Student: The target is Archease from Actinomycetes: MGRRPARGHRRVPHTADVRIEAWAPDREGCVAQAVAALVDSFVDPGRAEPDGRAAFRLPAGEDPDLLVGVLDEVIFRLETEGVLPLATEVRPTDDGGLRVEWRIVHADAVEATGAVPKAVSLHGLRFAPDGDGWSCAVTLDV

The starting binder is: STKEEFEYYKDRFNFTKKKYLDYLDQYKENLNSKLVKYRLKRMKEYLIFYLKKIIFLKIKIILKGN

Co-folded model of the target and the binder:
């Protein structure tokens, strides 16, 4: 720990941002990896095993909006139900949306390693084909 | 403390309300999209959750005399 100068000042940021990146051979796999990246940004699952399930669907829409919708659901269910996904399966629906299935754990069963995100930021959001696969970059407001 | 929780949920409500209004403005030309409607509905449910917490904690503070 270094010695602080006798006199000084600075502007302290009122928000901290974390950026996650994910990739996979297909769109749905990339969404699943983004969920894992989000959870891993503030949690160490250790040896915790899933002890429940959850599922939801998103209707058809633009790919970046689909991604944010899935990531928002992680934060929403953490806040409202105290649960986190440990495994994510994503499938396309016939109408162009997504079905998401989660294996969940109670948040009490895992160790926090960072700040819990307040929201998914749209700043610098990218989710698109990338070479032979897909990738995304997402900023989290923590 | 109950007062700290109350302030937490007030801050979360205000933050989420701003996010909702920004999203509504950004997608005002796409309001017929099923996904946009779904996301707006989900954000409203989130706001309702926070509002219920705020109301419950305010009543609790009044009853405790805090």

Tutor: Every structure here, and every gain, loss or lack of change, is estimated by computation rather than measured.

Student: What does F49L do in the first round?

Tutor: It is predicted to impair binding. Phe49, on the binder's second helix, lies against the target's Glu79 and Thr80, whereas leucine reaches only Thr80. The broad ring probably covers this stretch of target helix better. The starting design remains the parent, the design on which the next substitution is made.

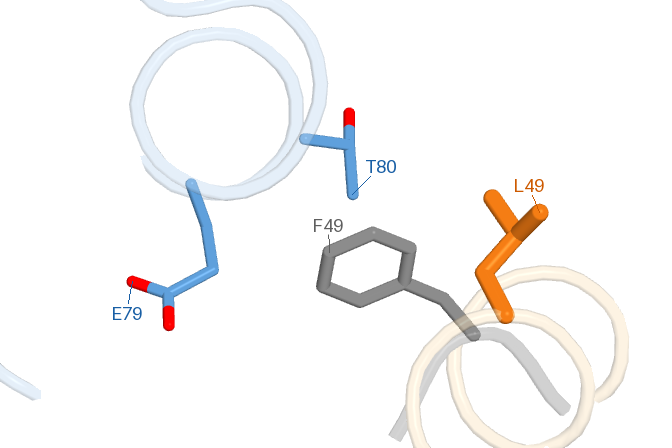
F49L beside target Glu79 and Thr80, with the old side chain gray, the new one orange and target residues blue. In every panel, a dashed line is a polar contact in that particular model; the description keeps to bonds found in a majority of the models.

Student: What about R42V, on the same helix?

Tutor: The modelled interface deteriorates sharply. The binder's Arg42 forms a salt bridge with target Glu73 and rests against Phe76, although the target's positive Arg77 is nearby. With valine, no reliable binding arrangement emerges, plausibly because a short, uncharged side chain cannot pair with Glu73.

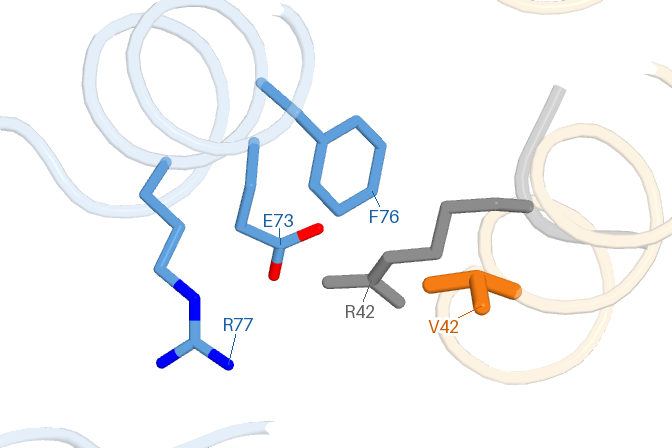
R42V with target Glu73, Phe76 and Arg77.

Student: And a polar residue there, R42N?

Tutor: This too is predicted to impair binding severely, leaving the binder's placement uncertain. Asparagine can form hydrogen bonds, but that apparently does not replace arginine's reach and charge. Arg42 stays.

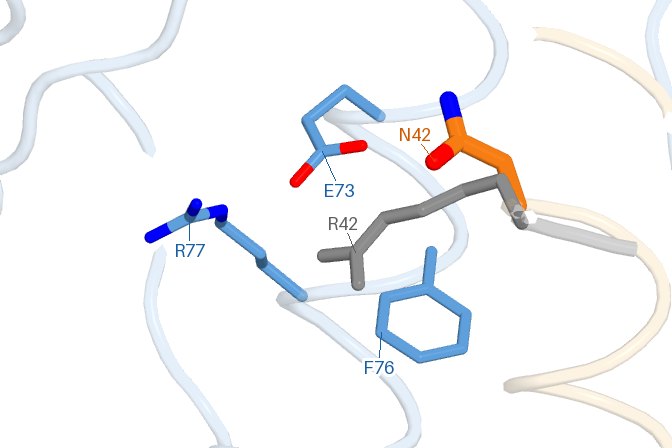
R42N laid onto the parent's pose, near target Glu73, Phe76 and Arg77.

Student: How does Y38I fare?

Tutor: The modelled interface deteriorates greatly. Tyr38, on the binder's second helix, sits against target Leu58 and Pro59. The isoleucine variant has no dependable docked structure to inspect, but the result suggests that hydrophobic character alone cannot stand in for the flat ring.

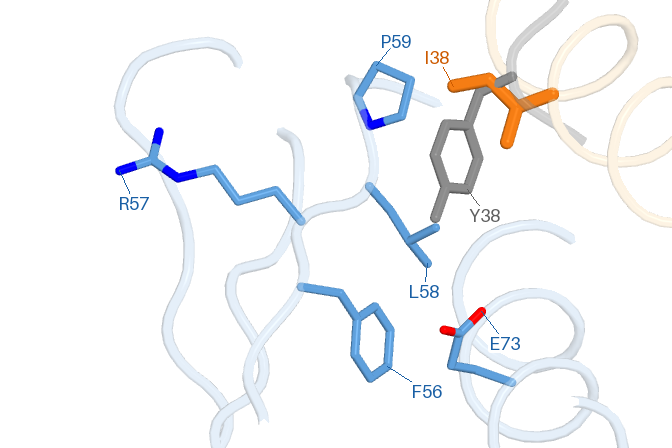
Y38I beside target Phe56, Arg57, Leu58 and Pro59.

Student: What happens with Y38R?

Tutor: Predicted binding is again badly impaired, and the complex cannot be placed with confidence. Arginine is long, but its flexibility and charge may be a poor match for the target's nonpolar Leu58 and Pro59. The parent keeps Tyr38.

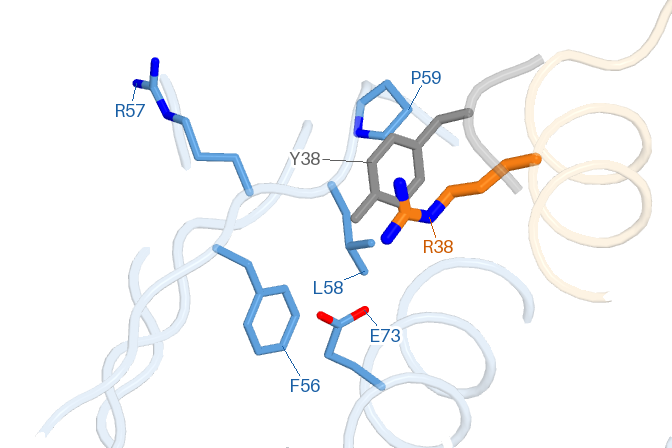
Y38R with target Phe56 through Pro59 and Glu73.

Student: What comes of L35I?

Tutor: The modelled interface improves, and this variant becomes the parent. Either residue at this second-helix position nestles among target Leu58, Pro59, Ala60, Gly61, Asp65 and Leu66, but Ile35 adds a hydrogen bond between its backbone and that of Ala60. On the binder's first helix, Phe15 now touches target Asp141, and Lys19 forms a salt bridge with it. Isoleucine branches closer to the backbone, which may seat the binder a little differently.

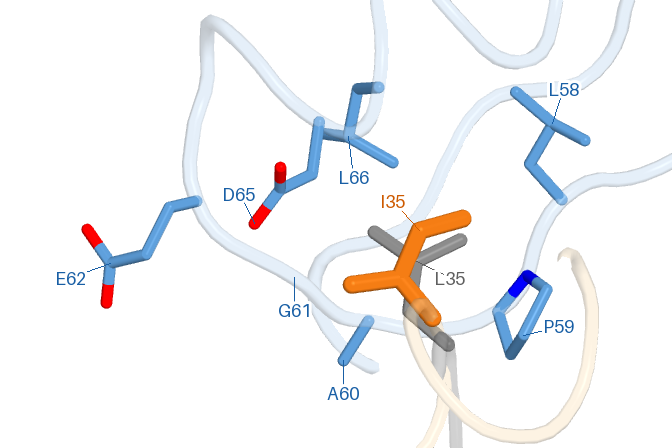
L35I among target Leu58 through Glu62, Asp65 and Leu66.

Student: Moving to the first helix, what does R12Y do?

Tutor: It is predicted to impair binding, so Arg12 stays. That arginine lies along target Lys118 and hydrogen-bonds to its backbone. Tyrosine touches target Lys118 and Glu79, and bonds instead to the backbones of Val116 and Pro117. Meanwhile, binder Lys19 trades its salt bridge with target Asp141 for contacts with Ala119 and the Val120 backbone. With gains and losses mixed, the contacts give no clear explanation.

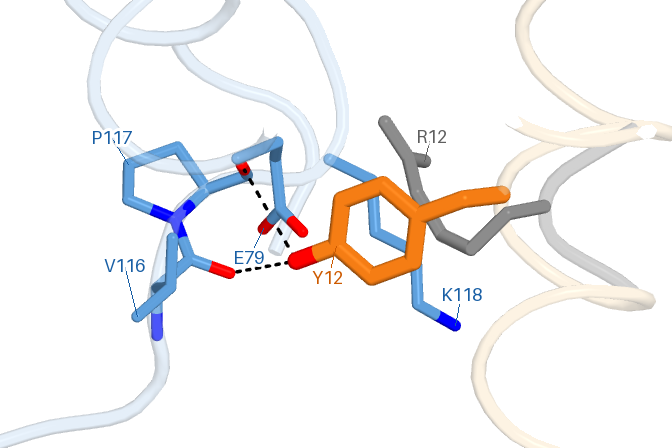
R12Y with target Glu79, Val116, Pro117 and Lys118.

Student: And changing that binder lysine, with K19N?

Tutor: The modelled interface is essentially unchanged. The salt bridge from Lys19 to target Asp141 disappears, and asparagine only grazes target Ala119. That charge pair therefore seems dispensable, perhaps because water competes well for both partners. The parent stays as it is.

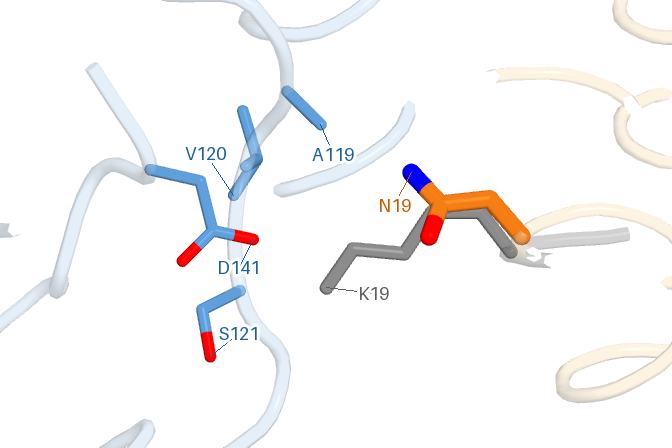
K19N near target Ala119, Val120, Ser121 and Asp141.

Student: What is the outcome of K34P?

Tutor: It is predicted to improve binding and is carried forward alongside Ile35. Lysine and proline both touch target Pro59, while binder Ile35 loses its contact with that residue, so the contacts do not account for the gain. Position 34 lies near the start of the second helix, where proline's restricted backbone can be accommodated and might steady the local shape.

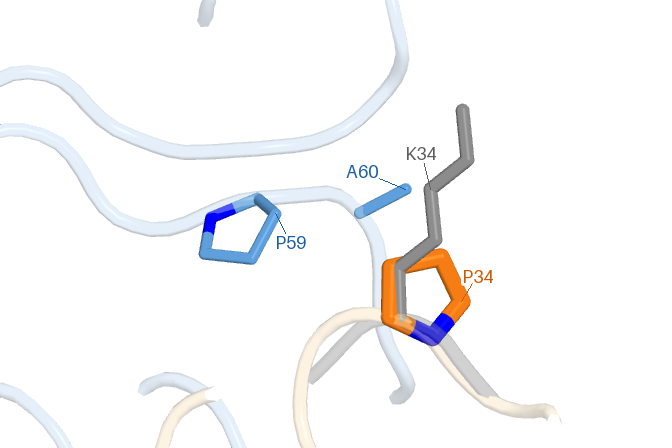
K34P beside target Pro59 and Ala60.

Student: How does Y27Q compare with this parent?

Tutor: The modelled interface deteriorates. Tyr27, on the binder's first helix, leans on target Asp65 and hydrogen-bonds to it, whereas glutamine makes no lasting contact with the target. The rigid ring probably holds its hydroxyl where a shorter, more flexible side chain cannot easily reach. Tyr27 is retained.

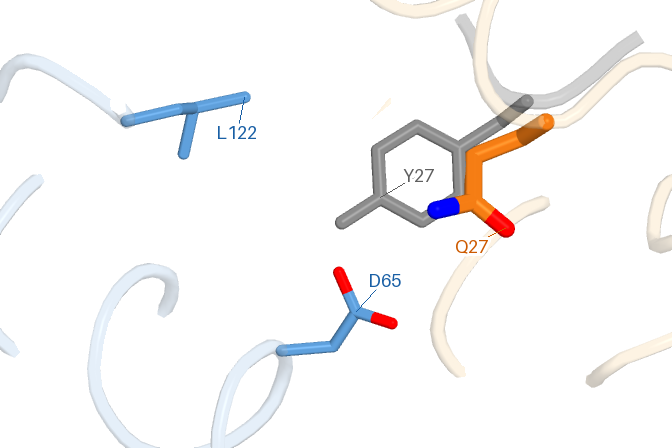
Y27Q with target Asp65 and Leu122.

Student: What about another tyrosine on that helix, with Y9L?

Tutor: Predicted binding holds about level, and the parent is kept. Tyr9 only brushes target Glu79, and leucine has no consistent partner on the target. Binder Tyr50 gains a hydrogen bond to Glu79 while binder Tyr8 stops packing against it, with no evident net effect.

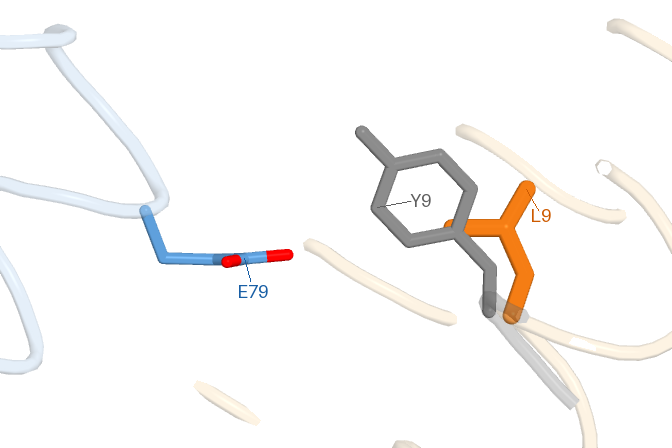
Y9L near target Glu79.

Student: What does the round with I35K show?

Tutor: A steep deterioration of the modelled interface. The binder's Ile35 fits among target Leu58, Ala60, Gly61, Asp65 and Leu66, and with lysine there is no trustworthy arrangement of the complex. Burying a charge beside those leucines is probably costly, even with an aspartate nearby. Ile35 remains.

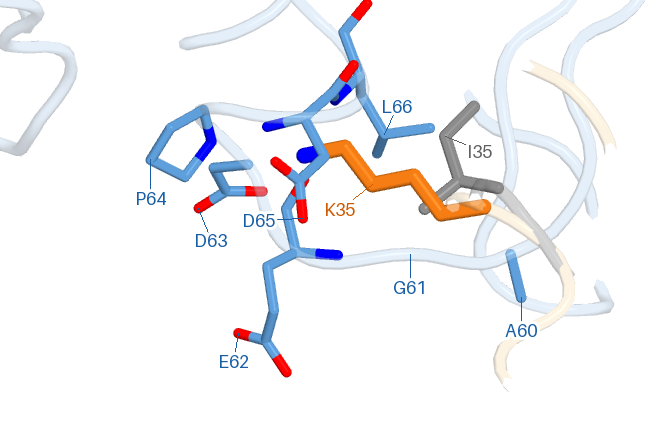
I35K laid onto the parent's pose, with target Ala60 through Leu66.

Student: And Y9N?

Tutor: The modelled interface shows no appreciable change. Asparagine gives up tyrosine's faint contact with target Glu79, while binder Arg39 picks up a salt bridge to target Asp65. Since both a nonpolar and a polar replacement are tolerated, position 9 seems to contribute little. The substitution is not adopted.

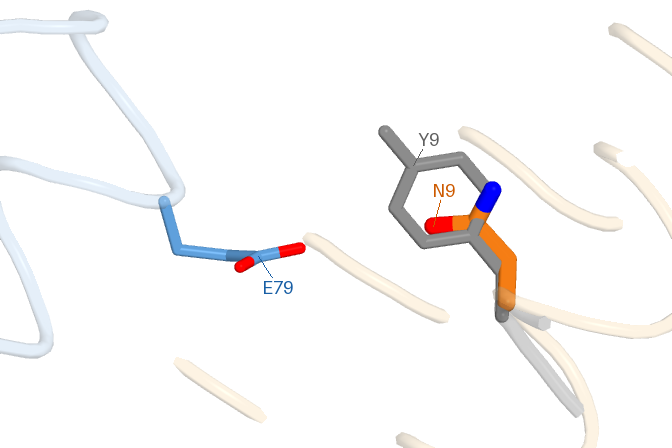
Y9N alongside target Glu79.

Student: How does R42I turn out?

Tutor: It is predicted to impair binding strongly. Isoleucine still touches target Phe76 but cannot form the salt bridge with Glu73. Elsewhere, binder Ile35 regains target Pro59 and binder Tyr46 bonds to the Phe76 backbone, while binder Tyr27 stops packing against target Asp65. Valine, asparagine and isoleucine all lack arginine's length and positive charge, which likely explains their shared outcome. Arg42 is kept.

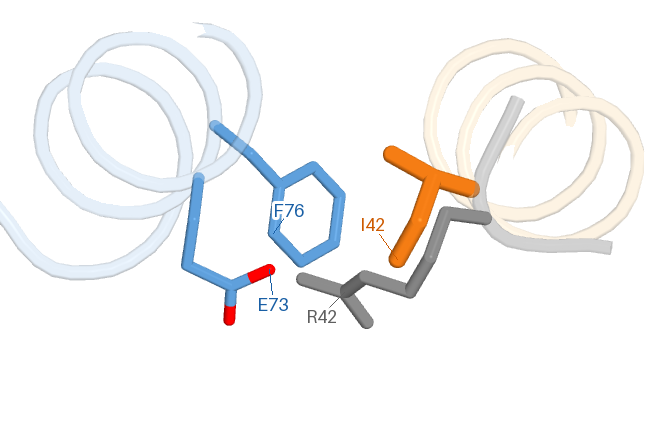
R42I beside target Glu73 and Phe76.

Student: What follows from F49S?

Tutor: The modelled interface deteriorates markedly, so Phe49 stays. Where the ring covers target Glu79 and Thr80, serine scarcely reaches Thr80. Binder Lys19 also swaps its salt bridge with target Asp141 for a hydrogen bond to the Val120 backbone. Leucine costs something here and serine a great deal, suggesting a need for a large nonpolar surface.

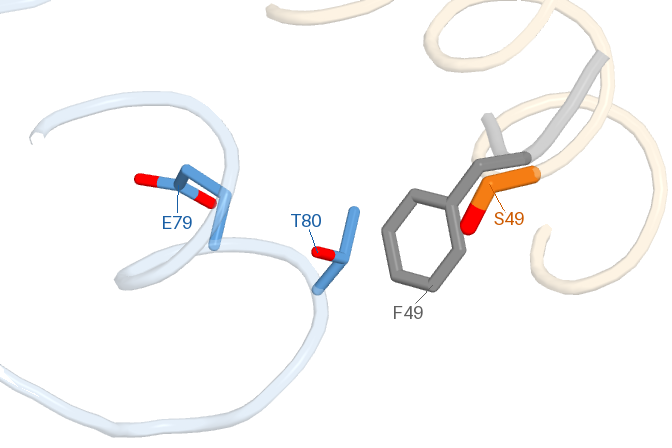
F49S with target Glu79 and Thr80.

Student: What does Y38I do now that the parent carries K34P+L35I?

Tutor: Once more, it is predicted to impair binding greatly. This time the contacts can be read: isoleucine keeps target Pro59 but loses Leu58. Binder Ile35 loses both its packing and its backbone hydrogen bond with target Ala60, and binder Tyr27 no longer rests on target Asp65. Binder Glu45 gains contact with target Phe76, and binder Tyr46 bonds to the backbones of target Asp72 and Phe76, without making up the loss. Tyr38 stays; its ring may help seat this whole end of the binder.

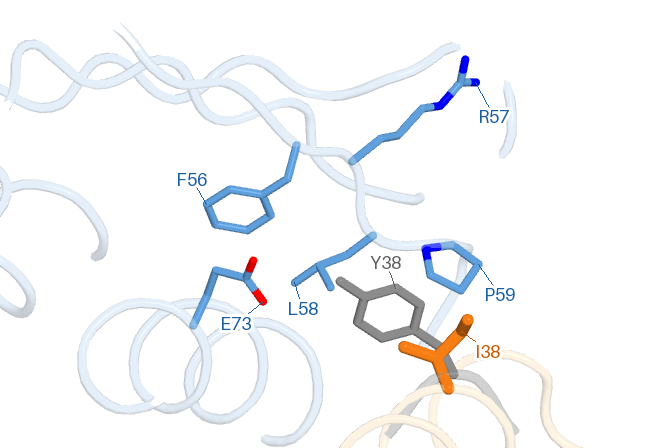
Y38I with target Phe56, Arg57, Leu58, Pro59 and Glu73.

Student: And at the neighbouring position, R39I?

Tutor: The modelled interface improves, giving a new parent. Arg39 touches target Val68 and forms a salt bridge with Asp72. Isoleucine gives up that bridge and fits against Asp65, Val68 and Gly69 on the target helix. Binder Tyr23 also gains a hydrogen bond to the backbone of target Val120, and binder Gln26 meets target Leu122. A compact nonpolar side chain may suit the shallow surface at the glycine and let the first helix settle closer.

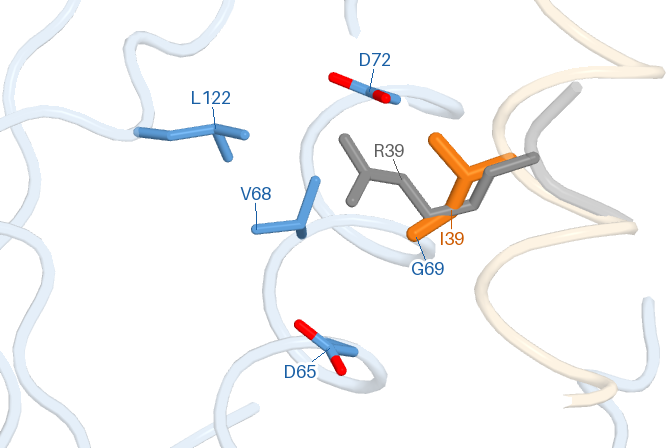
R39I with target Asp65, Val68, Gly69, Asp72 and Leu122.

Student: What is the effect of Y50R?

Tutor: It is predicted to impair binding and is not kept. Tyr50, on the binder's second helix, rests against target Glu79, and arginine forms a salt bridge there instead. Binder Asp11 also pairs with target Lys118, and binder Arg12 bonds to the backbone of target Pro117, but binder Tyr8 loses its hydrogen bond to Glu79. The new polar contacts may not repay the loss of that bond and the ring's packing.

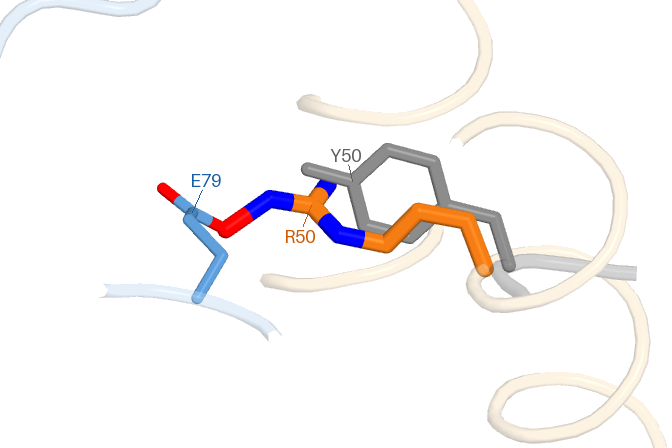
Y50R beside target Glu79.

Student: Which design ranks best overall?

Tutor: The one carrying K34P+L35I+R39I, whose interface is confidently modelled and greatly improved over the start: STKEEFEYYKDRFNFTKKKYLDYLDQYKENLNSPIVKYILKRMKEYLIFYLKKIIFLKIKIILKGN

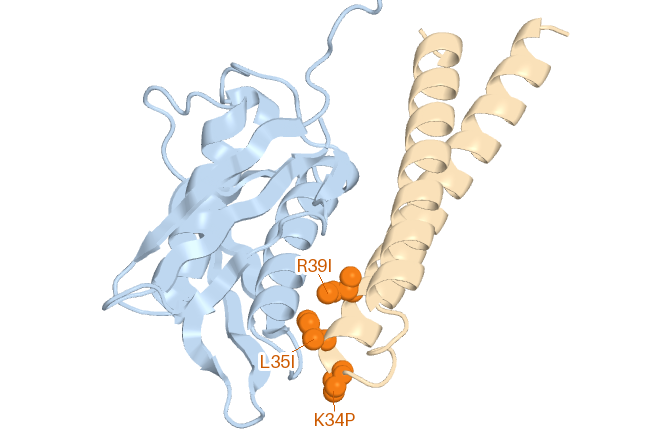
The whole final complex, with the target pale blue, the binder pale orange and the side chains of K34P+L35I+R39I as orange spheres.

Student: So what does this target want from a binder?

Tutor: The predictions favor close nonpolar packing from the binder's second helix: isoleucine at 35 between target Leu58 and Leu66, tyrosine at 38 over Leu58 and Pro59, and isoleucine at 39 against Val68 and Gly69, with proline at 34 near the helix's start. Further along, they favor arginine at 42 to reach target Glu73, and aromatic rings at 49 and 50 around target Glu79. Binder Tyr46 also covers target Phe76 and Glu79, though no substitution tests it.

On the first helix, they favor Tyr27 for target Asp65 and Arg12 for target Lys118. Binder Tyr8, Phe15, Tyr23 and Gln26 add contacts whose individual worth is untested, while positions 9 and 19 tolerate the replacements tried.

The predictions argue against lysine at 35, short uncharged residues at 42, and giving up the rings at 27, 38, 49 or 50. They also suggest judging each salt bridge in its setting: the one to target Glu73 appears important, the one to Asp141 appears optional, and at binder positions 39 and 50 a well-fitting uncharged side chain is preferred.